# Substitutions at an antibody interface on a TusA family protein

The target was a sulfurtransferase TusA family protein from unclassified *Psychrobacter*, and the binder was an antibody Fv, one heavy and one light variable domain. Residues were numbered sequentially along each chain.

Target: MSLSAHTAPTDAQPWLAKLPTEITETLTAPIETFIDGRNLACPMPLLKTKVGLRTVNMGNMLYLLATDPNSQTDIQAFCRQSNLPLYQYTTPNDTTEGFVYHFFILKSQ

Starting design: VH: EVQLVESGGGLVQPGGSLRLSCAASGFTISEVAMHWVRQAPGKGLEWVAYIKPSDGTTYYADSVKGRFTISADTSKNTAYLQMNSLRAEDTAVYYCARGSGPWITNVRALFYWGQGTLVTVSS VL: DIQMTQSPSSLSASVGDRVTITCRASQSINHWLAWYQQKPGKAPKLLIYSIYARQSGVPSRFSGSRSGTDFTLTISSLQPEDFATYYCQQSYSYPSTFGQGTKVEIK

This is the structural model for those sequences.
Amino acid sequence: MSLSAHTAPTDAQPWLAKLPTEITETLTAPIETFIDGRNLACPMPLLKTKVGLRTVNMGNMLYLLATDPNSQTDIQAFCRQSNLPLYQYTTPNDTTEGFVYHFFILKSQ
Amino acid sequence: EVQLVESGGGLVQPGGSLRLSCAASGFTISEVAMHWVRQAPGKGLEWVAYIKPSDGTTYYADSVKGRFTISADTSKNTAYLQMNSLRAEDTAVYYCARGSGPWITNVRALFYWGQGTLVTVSS
Amino acid sequence: DIQMTQSPSSLSASVGDRVTITCRASQSINHWLAWYQQKPGKAPKLLIYSIYARQSGVPSRFSGSRSGTDFTLTISSLQPEDFATYYCQQSYSYPSTFGQGTKVEIK
């Protein structure tokens, strides 16, 4: 078993279980912070991400969910400008039209 | 399953040319960066060239600039290294390598490697 | 060009030993540092990227760390399959460059 799943916050576990094994196997670092940003309009998922990263230890990860498609642009731009590795995957939203966007951010600086 | 298979190596005289091929499977090369890395017998690794097929960006090591050309044919899912004006110091095993996958960005590393093809430049 | 200087060039160790390998960059390279393992006659294999992140399938005994422009690969408890040559690589700027390699041998 790859491995970030058992080193993640309890409330992140159901969301990790929705991801293909191929993706979860790449998430080898501990997930220290989980942010459920579903149903928040941009820029709120990004703002919570910036705050949440302050508590993530170097080499570990933050996990964000969002449903606003514009959060993809926000998170991608932030990670590019900050030189942070970004992992992305998209799943259908079980409860509404649209998608759930999954972001994992490695605190590498 | 990601696979990279190099071909086209062999024995060539100084001043000669060879074209190396890197056939990729299990991913689409237009979605990633492709690299060539070489290793002279008994020596360490030397990065040689980079291409990002999506926008055509290329980079080269100073030791090969002007003599080698990296390219990609996305319809064949294959990267190439055209090597001209070969010198004895170009003797090496040449590896092709792939960057990060499409769902990981802001990462620069060589995630998958072929098994290499030997180029020998000798009189 | 950015030089990457590895130390030591070789070391001998026993199964179960803690092994550390250091790579020093000639200038700041941000987080653009990777480690590779290579066994004789084989292609290199990615171990760690972005200083800290293990590639899929790499055992947790491998870890990376940083102090300024010094980067360290640690093997917490050496296993028989870990006897190999290890390389660091910077990709902050092109041309990308590798360290000279560190050969880890059985004692």

No laboratory measurement stands behind this talk. Structures were computed, and so was every outcome, judged by how favorably a structure prediction model rated the interface.

In the starting model, the third heavy loop lay along target residues 84 to 88. Heavy Trp103 and Thr105 made backbone-to-backbone hydrogen bonds with target Gln88 and Leu86. Trp103 also covered target Ile23, Ile104 met Tyr87, Asn106 bonded through its side chain to the backbone of Leu84, and Val107 sat on Pro85.

The light chain held the other side. Its His31 gripped target Asn83, with Trp32 beside it, and Tyr49 hydrogen-bonded to target Tyr87. Tyr52 covered target Met58, Gly59 and Ser108, Arg54 held Thr28, and Ser56 reached the backbone of Glu25.

Substitutions were tried in small groups, each on the incumbent, the best design so far.

## Light Tyr52→Trp, Ala53→Gln and Ser56→Val

The predicted effect of light Tyr52→Trp, Ala53→Gln and Ser56→Val on binding was strongly negative, so the starting design remained the incumbent. Tyr52 had covered target Met58, Gly59 and Ser108, Ala53 had made only light contact, and Ser56 had bonded to the backbone of Glu25. The model could not place the variant reliably. One likely contributor is Val56, whose nonpolar side chain cannot replace serine's hydrogen bond.

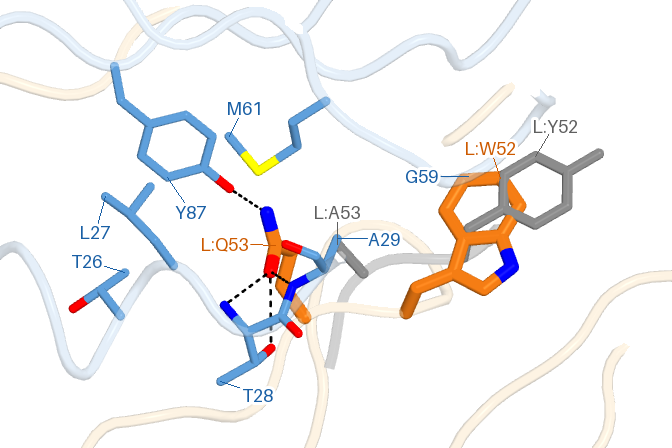
Light Tyr52→Trp and Ala53→Gln, with the old side chains in gray, the new ones in orange and target residues including Thr28, Gly59 and Tyr87 in blue. Dashes in these pictures mark polar contacts in a single prediction; the discussion ignores those that don't recur across predictions.

## Heavy Thr105→Gln and light Asn30→Lys

One would have expected the heavy Thr105→Gln, light Asn30→Lys variant to bind the target more tightly than the incumbent, and both substitutions were carried forward. Heavy Gln105 kept the backbone bond to target Leu86, packed against that leucine and added a hydrogen bond to Gln88. The longer, polar side chain probably helped. Light Lys30 touched target Asn83 and Gln109 as lightly as asparagine had, though its share was not tested separately.

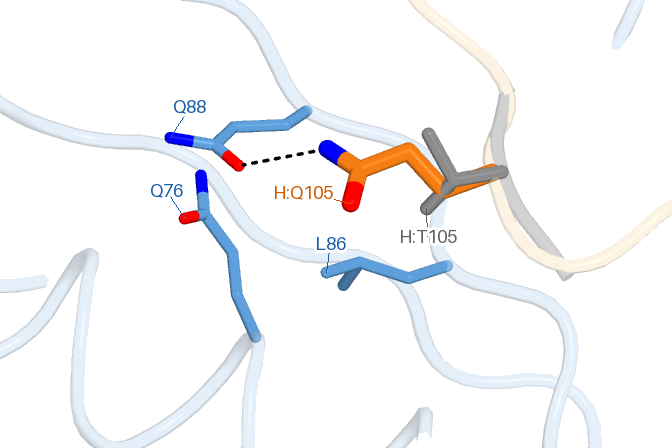
Heavy Thr105→Gln, drawn with target Gln76, Leu86 and Gln88.

## Light His31→Tyr and Tyr49→Trp

With light His31→Tyr and Tyr49→Trp, predicted binding came out far weaker than for the incumbent, which stayed in place. His31 had bonded to the backbone of target Asn83; Tyr31 lost that bond while still packing on Asn83, Pro85 and Ser108, and newly on Leu84. Trp49 gave up the hydrogen bond to target Tyr87 and packed on it and Pro85 instead. Extra aromatic surface apparently did not repay two lost polar contacts.

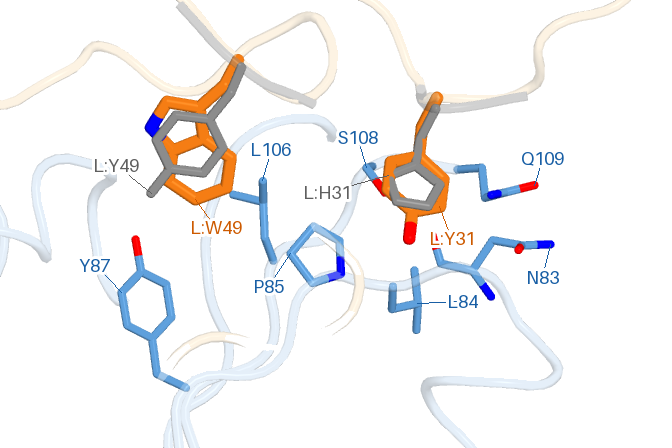
Light His31→Tyr and Tyr49→Trp, drawn with target Asn83, Leu84, Pro85 and Tyr87.

## Heavy Asn106→Tyr, light Tyr49→Phe and Ser56→Asp

The variant carrying heavy Asn106→Tyr, light Tyr49→Phe and light Ser56→Asp lost much of its predicted affinity, and the incumbent was kept. Three hydrogen-bonding residues had changed at once: Asn106 had held the backbone of target Leu84, Tyr49 had held Tyr87, and Ser56 the backbone of Glu25. No trustworthy arrangement emerged for the replacements. Phe49, lacking a hydroxyl, could not have restored the bond to Tyr87, which may be part of the loss.

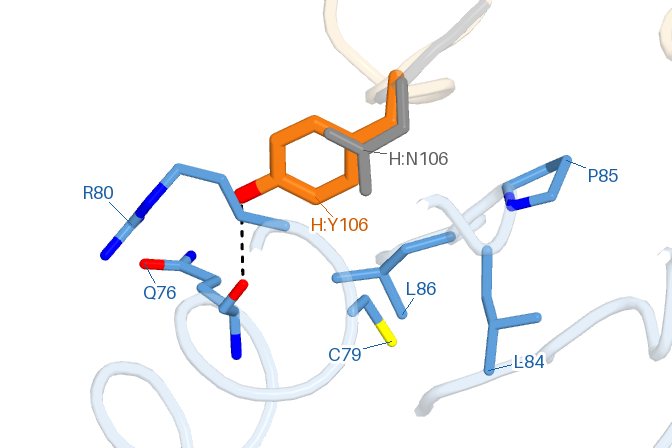
Heavy Asn106→Tyr, drawn with target Leu84, Pro85 and Leu86.

## Light Ile51→Leu and Arg54→Lys

Light Ile51→Leu and Arg54→Lys, within the binding region, were predicted to disfavor binding to the target, and the incumbent stood. The contacts do not say why. Residue 51 grazed target Ser108 before and after, and the backbone of residue 54 kept its hydrogen bond to target Thr28. Both exchanges were conservative, one greasy side chain for another and one positive charge for another.

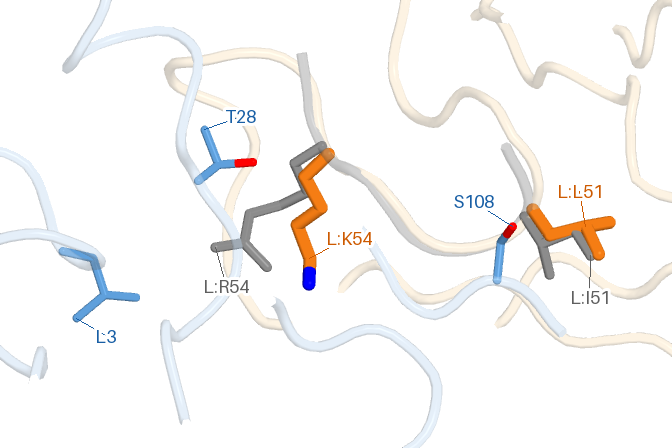
Light Arg54→Lys and Ile51→Leu, drawn with target Leu3, Thr28 and Ser108.

## Heavy Val107→Pro and light Tyr52→His

The predicted effect of heavy Val107→Pro and light Tyr52→His on binding was strongly negative, leaving the incumbent unchanged. Val107 had packed on target Pro85, and Tyr52 had spread over Met58, Gly59 and Ser108. Neither replacement could be located with confidence. Histidine's smaller ring may have covered less of that patch, but the two substitutions cannot be separated.

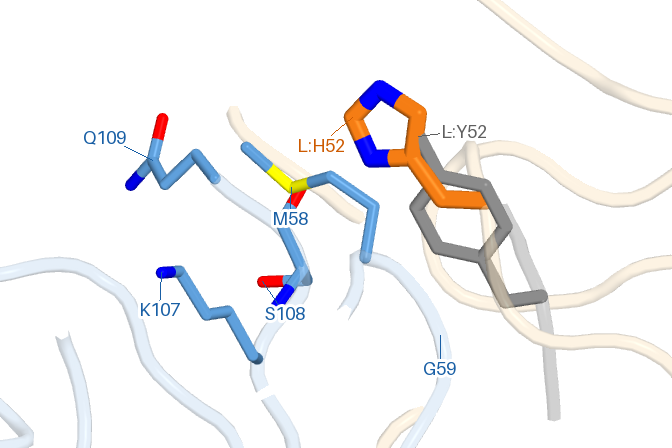
Light Tyr52→His, drawn with target Met58, Gly59 and Ser108.

## Light Tyr49→Ser and Ser50→Gly

One would have expected the light Tyr49→Ser, Ser50→Gly variant to bind the target much more weakly than the incumbent, which was retained. Tyr49 had hydrogen-bonded to target Tyr87, while Ser50 had only brushed Pro85, Leu106 and Ser108. The variant's own contacts were too uncertain to read. Serine keeps a hydroxyl but not the aromatic ring, so it was probably too small to do tyrosine's job.

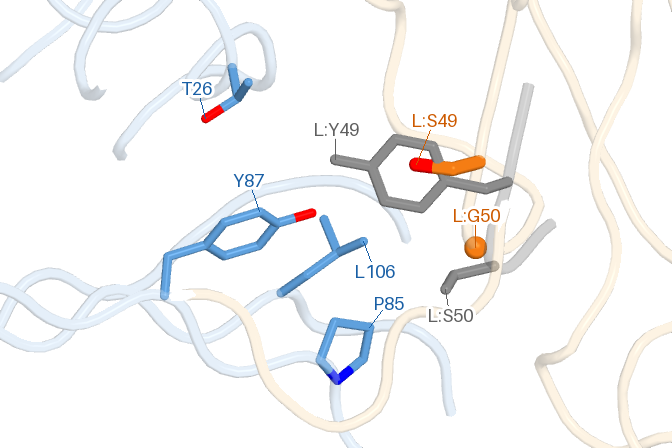
Light Ser50→Gly and Tyr49→Ser, drawn with target Pro85, Tyr87 and Leu106.

## Heavy Trp103→Val, Val107→Lys and light Tyr52→His

With heavy Trp103→Val, heavy Val107→Lys and light Tyr52→His, predicted binding came out far weaker than for the incumbent, and none was adopted. Trp103 had covered target Ile23, Val107 had met Pro85, and Tyr52 had lain over Met58, Gly59 and Ser108. The modelled variant gave no dependable view of what followed. Valine offers far less surface than tryptophan, a plausible part of the loss.

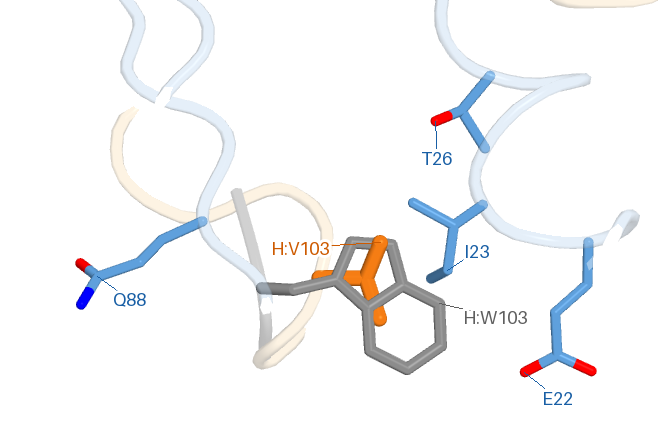
Heavy Trp103→Val, with the variant laid onto the earlier design's pose, near target Glu22, Ile23, Thr26 and Gln88.

## Light Ile51→Thr, Tyr52→Gln and Arg54→Leu

The variant with light Ile51→Thr, Tyr52→Gln and Arg54→Leu lost much of its predicted affinity, so the incumbent held. Gln52 only skimmed target Gly59, Leu106, Lys107 and Ser108, Thr51 lost its faint contact with Ser108, and neighboring light His31 no longer packed on Pro85 or Ser108. Losing the aromatic ring at 52 probably contributed. The backbone of residue 54 still bonded to Thr28.

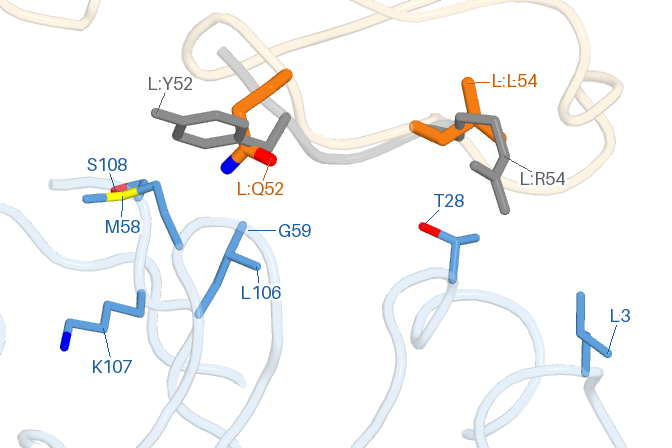
Light Tyr52→Gln and Arg54→Leu, drawn with target Thr28, Met58, Gly59 and Ser108.

## Heavy Val32→Tyr, Ser100→Pro and light Ala53→Val

Heavy Val32→Tyr, heavy Ser100→Pro and light Ala53→Val, taken together, were predicted to favor binding to the target, and all three joined the incumbent. Light Val53 now packed on target Leu106, where alanine had made only light contact; its larger nonpolar side chain plausibly helped. Heavy residues 32 and 100 had no steady target contact before or after. Unchanged heavy Trp103, however, gained packing on Glu22 and a hydrogen bond to Thr26. Which substitution mattered most remains open.

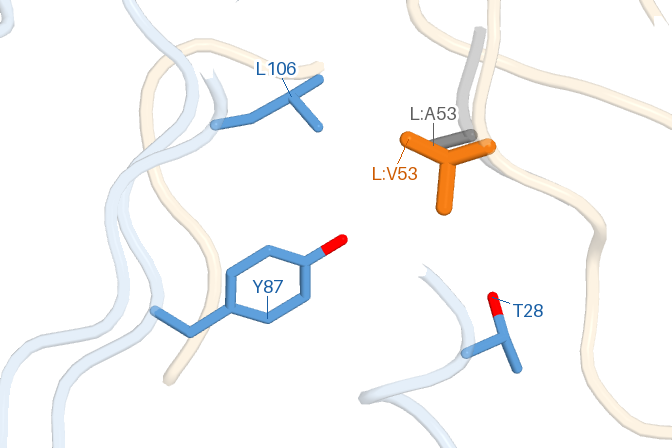
Light Ala53→Val, drawn with target Thr28, Tyr87 and Leu106.

## Heavy Gln105→Thr, light Val53→Ala and Gln55→Arg

The predicted effect of heavy Gln105→Thr, light Val53→Ala and light Gln55→Arg on binding was negative, and the incumbent was unchanged. Thr105 kept the backbone bond to target Leu86 but lost the packing there and the bond to Gln88. Ala53 retained only faint contact with Tyr87 and Leu106, and heavy Trp103 lost its bond to Thr26. The shorter side chains at 105 and 53 probably left contacts unfilled. Residue 55 grazed Thr28 either way.

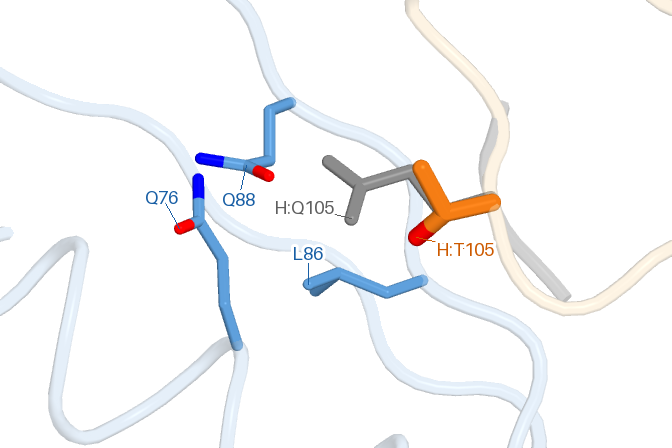
Heavy Gln105→Thr, drawn with target Gln76, Leu86 and Gln88.

## Heavy Ala33→Ser, Trp103→Tyr and light Tyr92→Lys

One would have expected the heavy Ala33→Ser, heavy Trp103→Tyr, light Tyr92→Lys variant to bind the target more weakly than the incumbent, which remained. Tyr103 kept its packing on target Ile23 and its backbone bond to Gln88, but lost Glu22 and both contacts with Thr26. Tyrosine's smaller aromatic surface may explain this. Residues 33 and 92 had no steady target contact in either model.

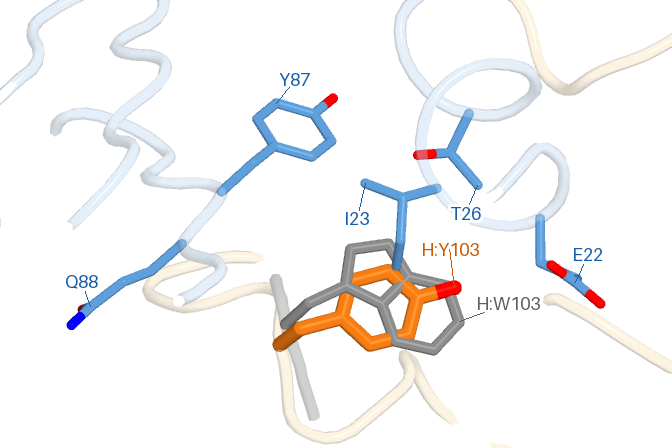
Heavy Trp103→Tyr, drawn with target Glu22, Ile23, Thr26 and Gln88.

## Heavy Trp103→Asn and light Arg54→Gln

With heavy Trp103→Asn and light Arg54→Gln, predicted binding came out far weaker than for the incumbent, which was kept. The binder also sat differently: Asn103 now met target Cys79, Leu84 and Leu86, while Gln54 left Thr28 for Phe99. Small, polar asparagine probably could not replace tryptophan's broad surface, although the shifted pose blurs any residue-by-residue comparison.

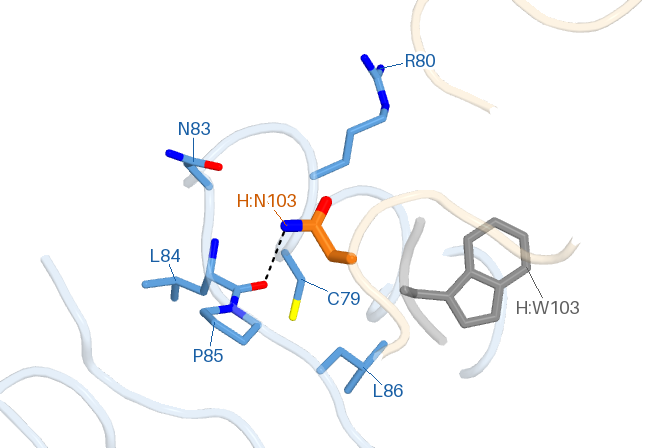
Heavy Trp103→Asn, with the old binder laid onto the new pose, near target Cys79, Leu84 and Leu86.

## Light Ser50→Thr and Tyr52→Leu

The variant with light Ser50→Thr and Tyr52→Leu lost predicted affinity, and the incumbent survived. Thr50 gained packing on target Pro85, but Leu52 kept only Gly59, giving up Met58 and Ser108. Light His31 also lost its packing on Pro85 and Ser108. Leucine is greasy but has no aromatic ring, and it seems to have covered the patch less well.

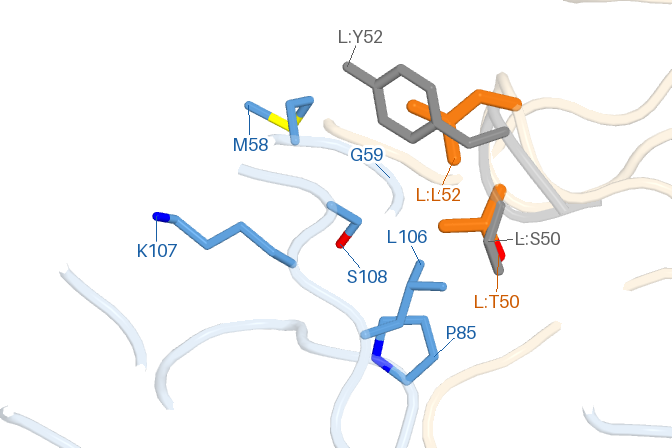
Light Tyr52→Leu and Ser50→Thr, drawn with target Met58, Gly59, Pro85 and Ser108.

## Heavy Asn106→Leu, Val107→Ile and light Ser56→Arg

Heavy Asn106→Leu, heavy Val107→Ile and light Ser56→Arg, within the binding region, were predicted to disfavor binding to the target strongly, and the incumbent was not replaced. Asn106 had bonded to the backbone of target Leu84, Val107 had packed on Pro85, and Ser56 had bonded to the backbone of Glu25. The variant's interface could not be modelled reliably. Leu106 has no polar group to renew asparagine's bond, a likely contributor.

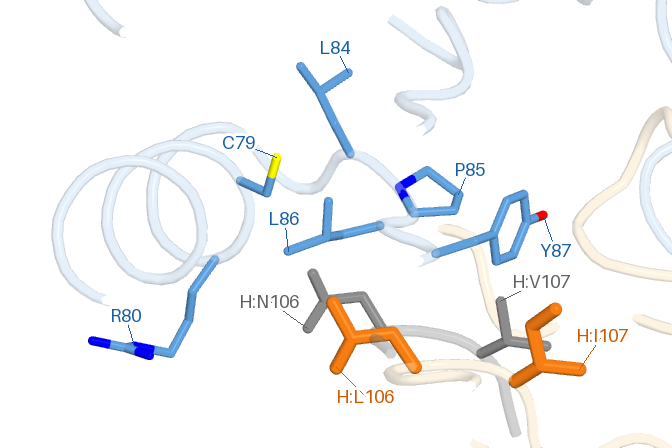
Heavy Asn106→Leu and Val107→Ile, drawn with target Leu84, Pro85 and Leu86.

## The design that stood at the end

The last incumbent combined heavy Val32→Tyr, Ser100→Pro and Thr105→Gln with light Asn30→Lys and Ala53→Val. Its predicted binding was far stronger than the starting design's, and its modelled interface was confident.

Final design: VH: EVQLVESGGGLVQPGGSLRLSCAASGFTISEYAMHWVRQAPGKGLEWVAYIKPSDGTTYYADSVKGRFTISADTSKNTAYLQMNSLRAEDTAVYYCARGPGPWIQNVRALFYWGQGTLVTVSS VL: DIQMTQSPSSLSASVGDRVTITCRASQSIKHWLAWYQQKPGKAPKLLIYSIYVRQSGVPSRFSGSRSGTDFTLTISSLQPEDFATYYCQQSYSYPSTFGQGTKVEIK

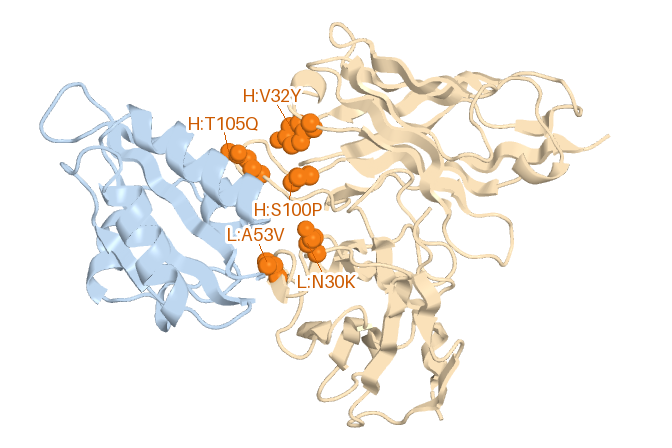
The whole final complex, target in pale blue and binder in pale orange, with the side chains that differ from the start as orange spheres.

## What this target wants from a binder

The predictions favored a heavy loop running along target residues 84 to 88. At heavy 103 they favored tryptophan's broad aromatic surface near Glu22, Ile23 and Thr26; valine, tyrosine and asparagine all appeared in weaker designs. At 105, a long polar glutamine looked better than threonine. Asn106 and Val107 were best left alone, since tyrosine or leucine at 106, and proline, lysine or isoleucine at 107, came only with losses.

On the light chain, His31 suited the backbone of target Asn83. Tyr49 seemed to need both ring and hydroxyl, as tryptophan, phenylalanine and serine all accompanied losses. Tyr52 fitted the patch around Met58, Gly59 and Ser108 better than any design carrying tryptophan, histidine, glutamine or leucine. A modest nonpolar valine at 53 looked useful against Leu106. Small, neutral, polar Ser56 was safer than valine, aspartate or arginine, and Arg54 was better kept, though its contacts did not show why.

These lessons keep their doubt: substitutions always came in groups, so no position was tested alone. What the predictions advised against was trading the polar anchors for bulk or grease, and shrinking the aromatic residues at heavy 103 and light 52.